A histidine near the start of a helix marked the binding site on the target, the biopolymer transporter ExbD. Beyond it, the helix presented methionine and leucine side chains and then arginines, with a strand running alongside. The binder was an antibody Fv, numbered here sequentially along each chain. All the structures and binding effects described were computed, and none was measured.

Target sequence: MITAPLMMQPIMEVKLPKAVTVEGEEKENITVTIAMNGKIAVNEKEVTWGNFPAELTERIKRSTDKFVIIRADENASHGEMLKVMRIARDAGAKKQTIATEQKTK

Starting design: VH: QVQLVQSGAEVKKPGASVKVSCKAFGYTSDYEVTHWVRQAPGQGLEWVGWIFIIDGLTKYAQKFQGRVTMTRDTSISTAYMELSRLRSDDTAVYYCARDDIDYYGAAMTVWGQGTMVTVSS VL: DIQMTQSPSSVSASVGDRVTIACRASQDISNDVNWYQQRPGKAPQLLIYAASTLQSGVPSRFSGSGSGTDFTLTINSLQPEDFATYYCQQYGSDPVTFGGGTKLEIK

Structure prediction before any mutation:
């Protein structure tokens, strides 16, 4: 059974879109968080959009699995999500997915 | 290199539903967005919504919320838009358009030929 | 939602003219603007993305500029095939929105 994603809480508050979620292990996963105001974080560290490629590249370089999970606020733009995906691919990510949170109302 | 081919024109009565398909030919990737954009006769472009192909995540313009459903079937490289409870002001050409990570910015680089949907009594 | 106000709504011009079309966003969207050309009876085609970058295959007489809220499309030395309708489109925030269009007609 896949465990609940409670251990994946981001540093920034994010309202995830409704969809099927992919749960990953925190230790092996690199999580990029896009908040509704456009703020971005890599795992627990908030970064600027200017610093984001370097920070993500450093994390991917040290990762064995090179798996990136994108946690985007439901109001984040598709352009922001595509930009993150492109940067992650160029930084060496082997696989990417969009994490969504299944919540009852 | 990529081509989008849409299903044929539809004539519907008010209250009916329509489902338009958009099949992709050529190279595709998992990191694509399909947009749906409509254009009423003599009018401008109006965004309906998008769907991410990798996981089916969707977003719709508020105007269509509750009446539109976008889906995809990756096994046949096809996206769908279904619009329900049709009314006469839904008469328009409906386009699909592709947006992917191989381009700078988020731009609709490839468009389908359009599907005319006519809603009349 | 971000509104895109496009002007003029139409313009008459002659082959060889320089034409400028403006688009204003209701809030700062950096350079997150695309421009499309739509010939009568055809689907739109991308001309310019990220405010100023020409799409592959687009003639150099097309140029885009601007950032923040004010954007322009310029056509230098208008050609017969340029008589079409032009749309700006923002992607700085969802929902995606288009300008109202500018119809370029031959004089």
């Amino acid at each position: 059974m896949i465990t609940a994603p409670l251990m994946m809480q981001p540093i920034m508050e994010v309202k995830l879109p409704k969809a099927v979620t992919v749960e990953g292990e925190e230790k092996e996963n690199i999580t990029v968080t896009i908040a509704m105001n456009g703020k971005i974080a890599v795992n627990e560290k908030e970064v600027t959009w200017g610093n984001f490629p370097a920070e993500l590249t450093e994390r991917i370089k040290r990762s064995t699995d090179k798996f990136v999970i994108i946690r985007a606020d439901e109001n984040a733009s598709h352009g922001e999500m595509l930009k993150v995906m492109r940067i992650a691919r160029d930084a060496g990510a082997k696989k990417q997915t969009i994490a969504t949170e299944q919540k009852t109302k | 290199q990529v081509q989008l081919v849409q299903s044929g024109a539809e004539v519907k009565k008010p209250g009916a539903s329509v489902k338009v398909s958009c099949k992709a030919f050529g190279y595709t990737s998992d990191y694509e967005v399909t947009h749906w954009v409509r254009q009423a006769p003599g009018q401008g472009l109006e965004w309906v919504g998008w769907i991410f192909i990798i996981d089916g995540l969707t977003k719709y313009a508020q105007k269509f919320q509750g009446r539109v459903t976008m889906t995809r079937d990756t096994s046949i490289s096809t996206a769908y838009m279904e619009l329900s409870r049709l009314r006469s002001d839904d008469t328009a050409v409906y386009y699909c358009a592709r947006d992917d990570i191989d381009y700078y910015g988020a731009a609709m680089t490839v468009w389908g030929q359009g599907t005319m949907v006519t809603v009349s009594s | 939602d971000i509104q895109m106000t496009q002007s003029p709504s139409s313009v008459s011009a002659s082959v060889g003219d320089r034409v400028t079309i403006a688009c204003r966003a209701s809030q700062d969207i950096s350079n997150d603007v695309n421009w499309y050309q739509q010939r009568p009876g055809k689907a739109p085609q991308l001309l310019i993305y990220a405010a100023s970058t020409l799409q592959s295959g687009v003639p150099s007489r097309f140029s885009g500029s601007g950032s923040g809220t004010d954007f322009t499309l310029t056509i230098n030395s208008l050609q017969p095939e340029d008589f079409a309708t032009y749309y700006c489109q923002q992607y700085g925030s969802d929902p995606v929105t288009f300008g109202g269009g500018t119809k370029l007609e031959i004089k």

In the starting model, that histidine, target His78, lay among heavy-chain His35, Trp50 and Phe52 and formed hydrogen bonds with heavy-chain Asp99 and light-chain Asp94. Each round made replacements in the baseline, the best design so far, and was judged against it.

Round 1 introduced light-chain Gly92Lys in CDR-L3, where the glycine had only grazed target Ser77. The binder was predicted to be tighter than the baseline, and the replacement was carried forward. The lysine also merely grazed Ser77, so the contacts did not explain the gain.

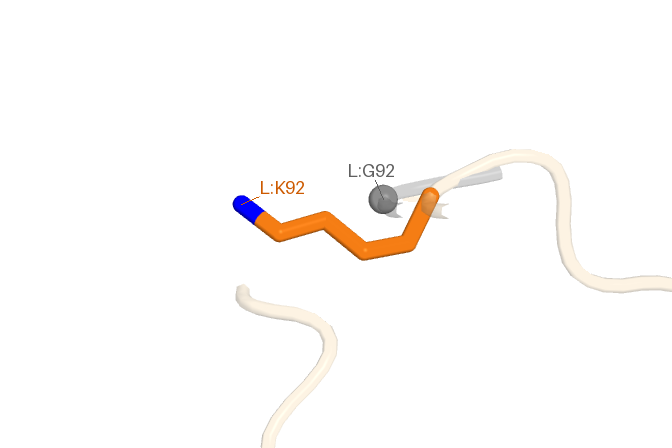
Light-chain Gly92Lys, with the old residue gray and the new one orange; target residues, blue in these close-ups, were too distant to draw. Here and below, any dashes link polar atoms that lie close in one sampled model; only those that persist from model to model count as bonds in the text.

Round 2 combined heavy-chain Tyr31His and Phe52His with light-chain Asp94Tyr. Tyr31 had rested on target Met85 and Gln96, Phe52 had covered target His78, Met81, Leu82, Met85 and Ile98, and Asp94 had hydrogen-bonded to His78. The variant's predicted affinity decreased sharply, and no reliable pose emerged. A polar ring on the hydrophobic patch and the loss of the aspartate's hydrogen bonds were both plausible causes.

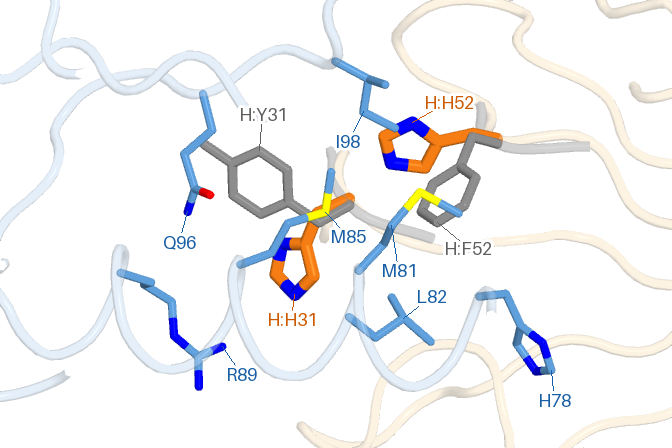
Heavy-chain Tyr31His and Phe52His, laid onto the earlier pose, near target His78, Met85, Gln96 and Ile98.

Round 3 tried heavy-chain Val33Trp and Trp50His with light-chain Tyr91Ser. Val33 had sat against target Leu82 and Trp50 against target His78 and Met81, while Tyr91 had brushed target Ser77 and His78. The computed verdict for binding was severe impairment. The complex could not be modelled with confidence, but tryptophan may have crowded a space suited to valine while the smaller replacements left His78 less enclosed.

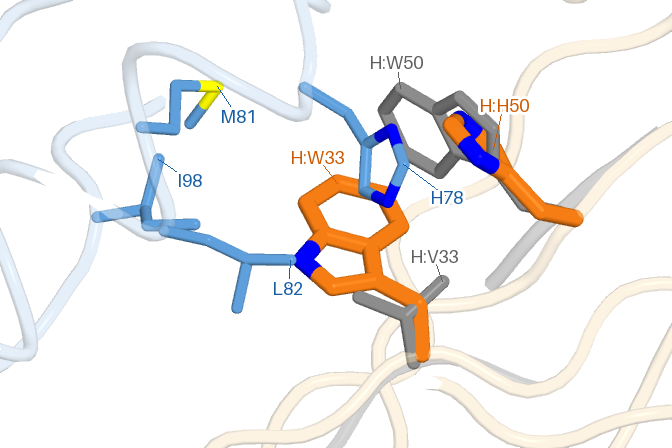
Heavy-chain Val33Trp and Trp50His beside target His78, Met81, Leu82 and Ile98.

Round 4 brought heavy-chain Phe52Tyr and Asp102Tyr together with light-chain Asp94Ile. Phe52 had occupied the hydrophobic patch, Asp102 had formed a salt bridge with target Arg89, and Asp94 had bonded to target His78. The baseline remained by far the better predicted binder, and the variant's placement was uncertain. Burying a hydroxyl can be costly, but removing the carboxylates could equally have explained the loss.

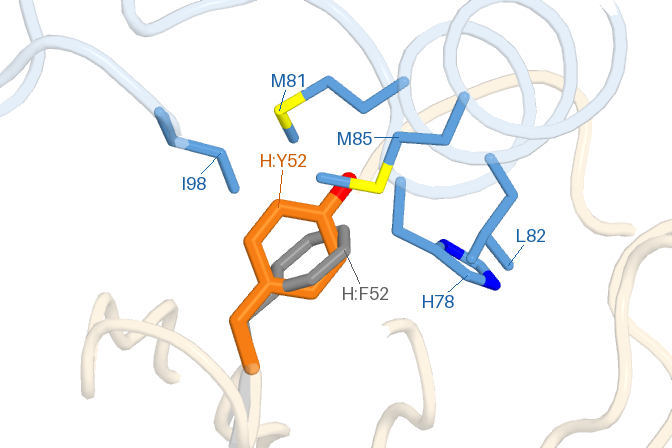
Heavy-chain Phe52Tyr, laid onto the earlier pose, among target His78, Met81, Leu82, Met85 and Ile98.

Round 5 tested heavy-chain Phe52Val and Lys59Tyr with light-chain Lys92Asn. Phe52 had spanned the target's helix and strand, Lys59 had hydrogen-bonded to the backbone of target Glu74, and Lys92 had skimmed target Ser77. With these replacements, the binder was predicted to hold the target far less firmly. No dependable structure resulted. Valine was probably too short to fill the ring's place, although the loss of either lysine may have contributed.

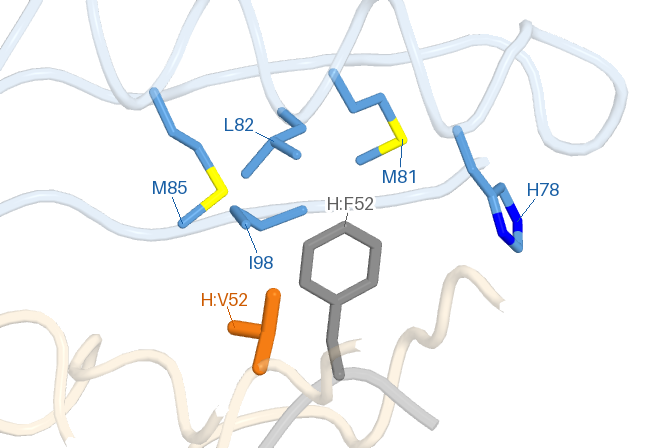
Heavy-chain Phe52Val facing target His78, Met81, Leu82, Met85 and Ile98.

Round 6 made heavy-chain Tyr31Phe, Ile101Lys and Tyr103His. Tyr31 had contacted target Met85 and Gln96. In CDR-H3, Ile101 had lain along target Leu82, Met85, Arg86 and Arg89, and Tyr103 had just reached Arg86. The replacements rendered the binder much less potent in predicted binding, with no trustworthy pose. Repulsion between the new lysine and the target's arginines was a reasonable suspect, though it was not tested alone.

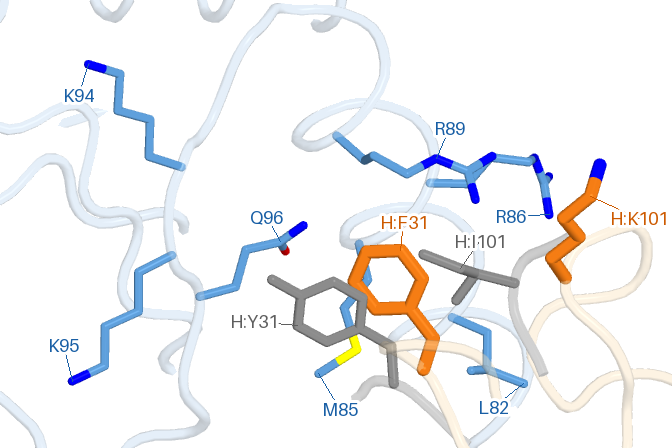
Heavy-chain Tyr31Phe and Ile101Lys, laid onto the earlier pose, near target Met85, Arg86, Arg89 and Gln96.

Round 7 joined heavy-chain Trp50Tyr and Ile101Asp to light-chain Tyr91Thr. Trp50 had leaned on target His78 and Met81, Ile101 on the helix from target Leu82 to Arg89, and Tyr91 lightly on target Ser77 and His78. Predicted binding was about on par with the baseline, which stayed in place.

Asp101 formed salt bridges with target Arg86 and Arg89, and heavy-chain Asp99 gained one with Arg86. However, Tyr50 no longer reached Met81, and the isoleucine's hydrophobic packing was gone. Better charge pairing may have roughly repaid the lost packing.

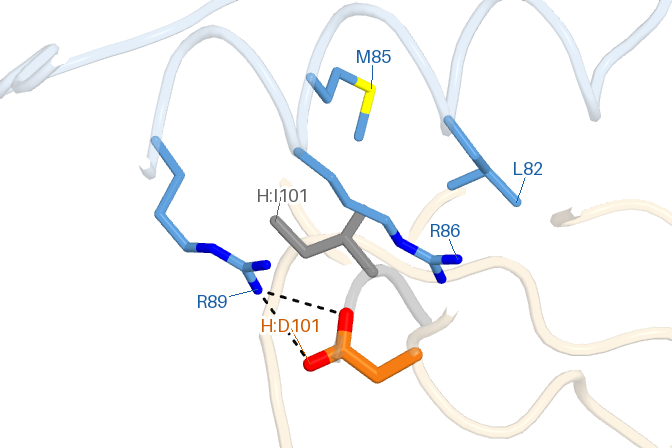
Heavy-chain Ile101Asp beside target Leu82, Met85, Arg86 and Arg89.

Round 8 introduced heavy-chain Phe52Leu, Asp99Gln and Ala106His. Phe52 had covered the hydrophobic patch, Asp99 had rested on target Leu82 in this baseline, and Ala106 had grazed target His78, Gly79 and Leu82. The variant's computed affinity fell steeply, and its pose was unresolved. Leucine, though hydrophobic, may have been a poor substitute for a flat ring, or histidine may have been too large for the alanine's space.

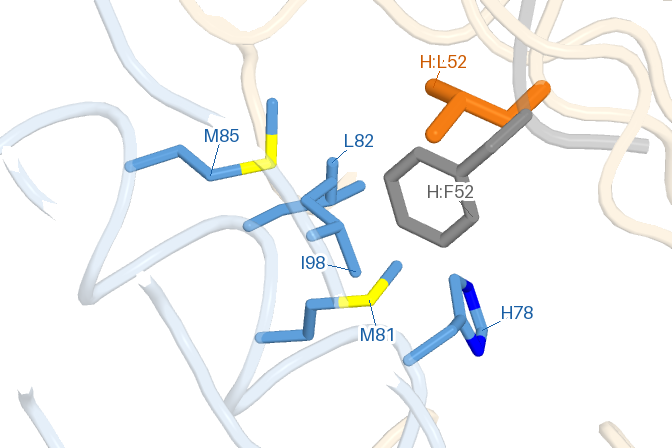
Heavy-chain Phe52Leu with target His78, Met81, Leu82, Met85 and Ile98.

Round 9 combined heavy-chain Asp55Lys, Asp99Ala and Tyr104Pro. Asp55 had lightly touched target Thr21, Thr97, Ile98 and Thr100, Asp99 had lain against target Leu82, and Tyr104 had brushed target Arg86. The predicted verdict for binding was improvement, and all three replacements entered the baseline.

The new residues made only light contacts. Elsewhere, heavy-chain His35 gained a hydrogen bond to target His78 and heavy-chain Ile54 settled against target Thr97 and Ile98, while heavy-chain Trp50 lost its packing on target Met81. Removing a charge beside Leu82 may have helped the loops seat better, but no single replacement could be credited.

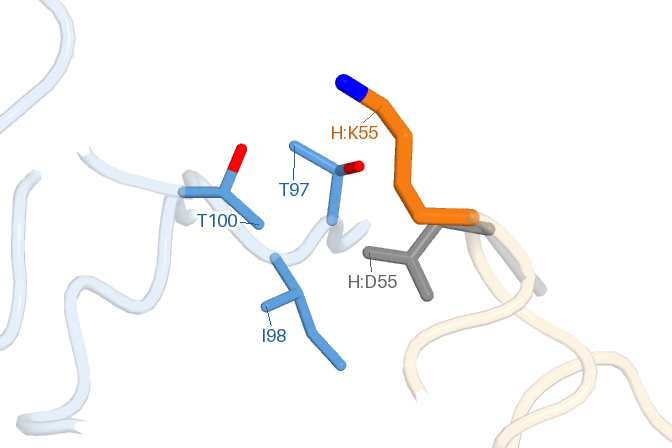
Heavy-chain Asp55Lys near target Thr97, Ile98 and Thr100.

Round 10 tried heavy-chain Glu32Tyr, Ile101Val and Tyr103His. Of the old residues, only Ile101 had made steady contact, with target Leu82, Met85, Arg86 and Arg89. The baseline was outperformed in predicted binding, and this variant took its place.

Val101 nestled against Met85 and Arg86, hydrogen-bonding to the latter through its own backbone. Tyr32 just reached Leu82 and His103 just reached Arg86, while heavy-chain Leu57 lost its packing against target Ile98. A smaller nonpolar residue perhaps let CDR-H3 fit the helix better, although the replacements were not separated. Tyr103His had also appeared in round 6, a reminder that a group's result need not describe each member.

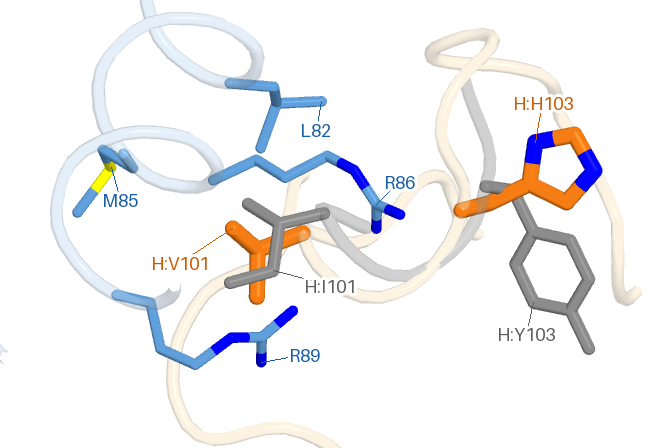
Heavy-chain Ile101Val and Tyr103His beside target Leu82, Met85, Arg86 and Arg89.

Round 11 made heavy-chain Pro104Trp, replacing a proline that by then rested on target Arg86. With it, the binder was predicted to hold the target about as firmly, and the baseline was retained. The tryptophan spread across target Lys83, Arg86 and Ile87. That wider contact brought no evident benefit, possibly because it came at the cost of proline's rigidity.

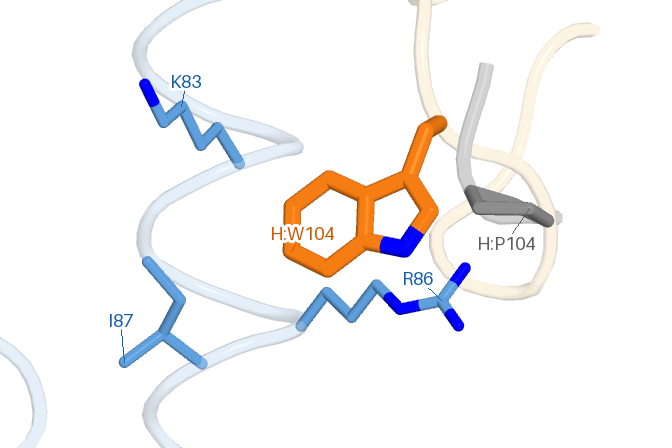
Heavy-chain Pro104Trp with target Lys83, Arg86 and Ile87.

Round 12 tested heavy-chain Ile54Leu, Lys55Ser and Ala99Pro. Ile54 had pressed against target Ile98, Lys55 had hydrogen-bonded to that residue's backbone, and Ala99 had skimmed target Leu82. The set rendered the binder far less potent in computed binding and left no credible pose. The CDR-H2 changes may have loosened the hold on the strand, or proline may have distorted the base of CDR-H3.

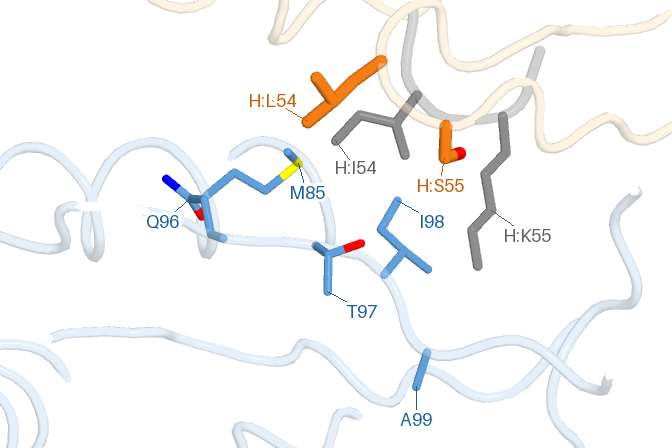
Heavy-chain Lys55Ser and Ile54Leu near target Met85 and the strand from Gln96 to Ala99.

Round 13 introduced heavy-chain Tyr31Trp in CDR-H1. The tyrosine had lain against target Met85 and Gln96 and hydrogen-bonded to the Gln96 backbone. The binder was predicted to be looser than the baseline.

Tryptophan contacted target Arg89 and Gln96 but gave up both the Met85 packing and the hydrogen bond, and heavy-chain Ile54 came away from target Ile98. Because this replacement stood alone, it suggested more directly that tyrosine suited the position by offering a ring to the helix and a hydroxyl to the strand.

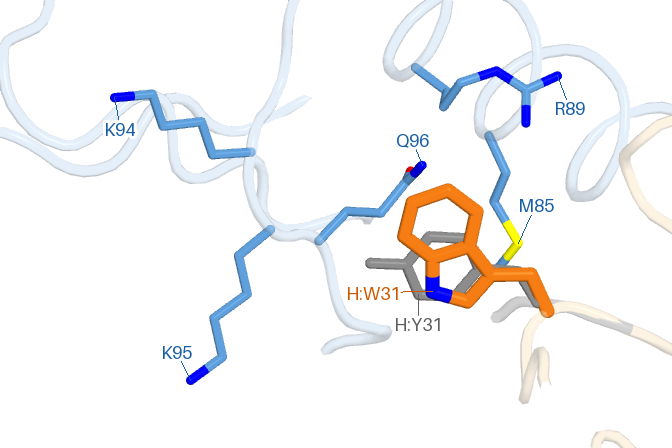
Heavy-chain Tyr31Trp among target Met85, Arg89, Lys94, Lys95 and Gln96.

Round 14 combined heavy-chain Phe52Ile, Ile54Val and Val101Tyr. Phe52 had covered target Met81, Leu82, Met85 and Ile98, Ile54 had shared Ile98, and Val101 had met target Met85 and Arg86. The variant's predicted affinity dropped greatly, and it could not be placed reliably. Smaller CDR-H2 side chains may have left a cavity, while tyrosine may have crowded the helix.

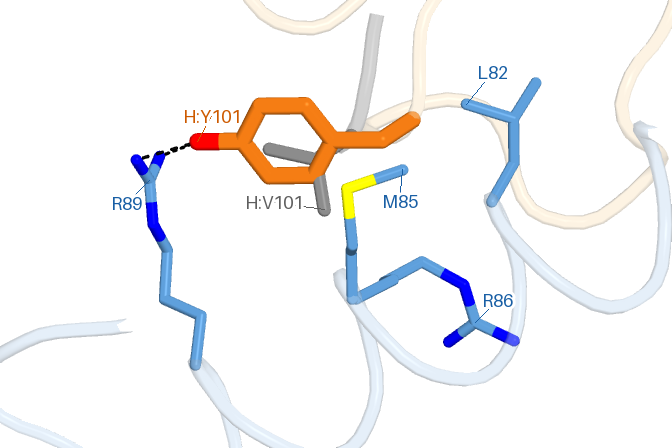
Heavy-chain Val101Tyr facing target Leu82, Met85, Arg86 and Arg89.

Round 15 tried heavy-chain His103Glu, where the histidine had only brushed target Arg86. The computed verdict for binding was essentially no change, so the baseline stood. Glutamate likewise brushed Arg86 without forming a salt bridge, and heavy-chain Ile54 gained contact with target Met85. The position was probably too peripheral for a complementary charge to matter.

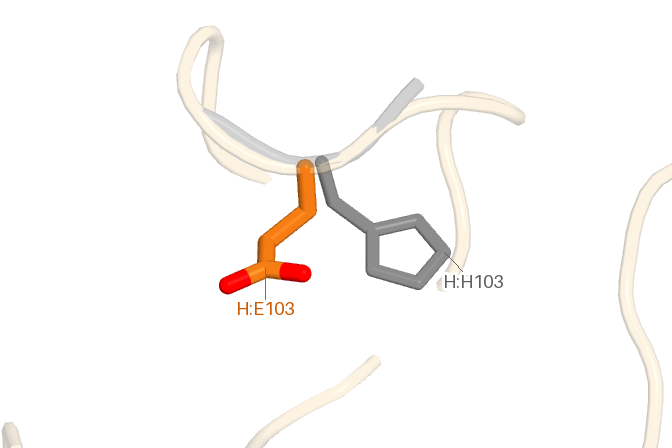
Heavy-chain His103Glu, with the old binder laid onto the new pose and no target residue near enough to draw.

Round 16 made heavy-chain Tyr31Leu, Thr34Ile and Ala99Val. Tyr31 had bridged target Met85 and Gln96, Thr34 had lacked steady target contact, and Ala99 had grazed target Leu82. The baseline was predicted to remain the better binder.

Leu31 kept its packing against Gln96 but lost Met85 and the hydrogen bond, and Ile34 made no steady contact. Val99 and heavy-chain Val101 gained packing against Leu82, and heavy-chain Lys55 formed a salt bridge with target Glu23. Those gains apparently fell short, and the resemblance to round 13 pointed toward the missing tyrosine without proving it responsible.

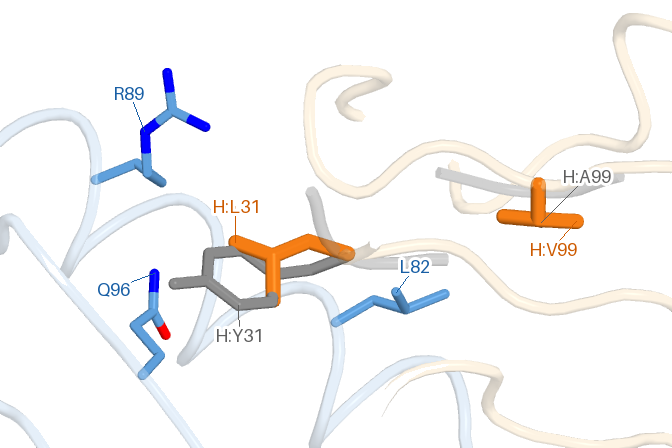
Heavy-chain Tyr31Leu and Ala99Val, with the old binder laid onto the new pose, near target Leu82, Arg89 and Gln96.

Round 17 introduced light-chain Val96Tyr in CDR-L3, where the valine had lightly touched target His78. With it, the binder was predicted to hold the target much less firmly, and the replacement was dropped. No convincing pose remained, but the large ring probably lacked room beside the histidine. A light contact need not mean there is space to fill.

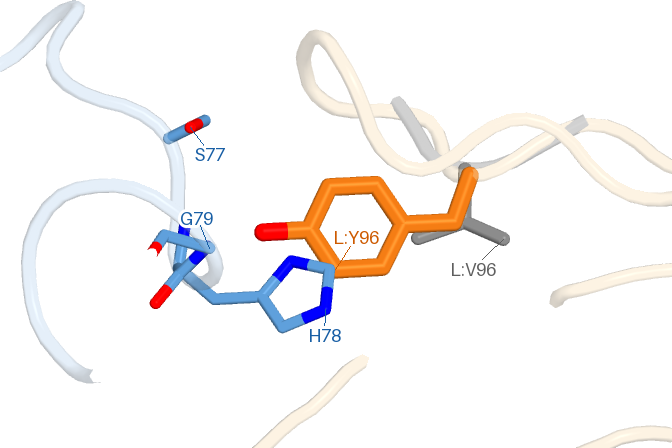
Light-chain Val96Tyr, laid onto the earlier pose, beside target Ser77, His78 and Gly79.

The best design overall was the baseline established in round 10. It carried light-chain Gly92Lys and heavy-chain Glu32Tyr, Asp55Lys, Asp99Ala, Ile101Val, Tyr103His and Tyr104Pro. It was predicted to bind far better than the starting design, and its interface was modelled with confidence.

Final design: VH: QVQLVQSGAEVKKPGASVKVSCKAFGYTSDYYVTHWVRQAPGQGLEWVGWIFIIKGLTKYAQKFQGRVTMTRDTSISTAYMELSRLRSDDTAVYYCARADVDHPGAAMTVWGQGTMVTVSS VL: DIQMTQSPSSVSASVGDRVTIACRASQDISNDVNWYQQRPGKAPQLLIYAASTLQSGVPSRFSGSGSGTDFTLTINSLQPEDFATYYCQQYKSDPVTFGGGTKLEIK

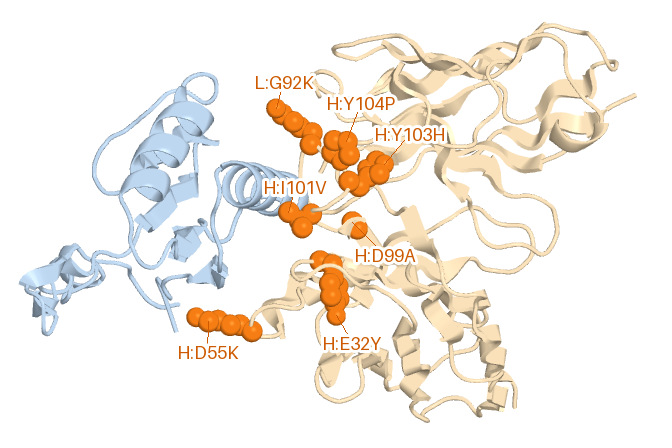
The whole final complex, with the target pale blue, the binder pale orange and the side chains that differ from the start as orange spheres.

Around target His78, the predictions favored a close enclosure, with heavy-chain Trp50 supplying an aromatic wall and heavy-chain His35 and light-chain Asp94 supplying hydrogen bonds. Over target Met81, Leu82, Met85 and Ile98, they favored heavy-chain Phe52. Every variant that replaced it fared far worse, though each carried other changes too. Along the strand, they favored heavy-chain Tyr31 bonding to the backbone of target Gln96, with heavy-chain Ile54 and Lys55 giving nonpolar packing and a hydrogen bond at target Ile98. Near target Arg86 and Arg89, the preferred arrangement was a compact nonpolar residue at heavy-chain position 101 beside an acid at 102.

The predictions argued against added bulk at light-chain position 96 and against giving up heavy-chain Tyr31. Less certainly, since the evidence came from combined replacements, they discouraged large side chains at heavy-chain positions 33, 101 and 106, and a positive charge facing the arginines. Throughout, they favored a close fit at the center of the site over extra contact at its rim.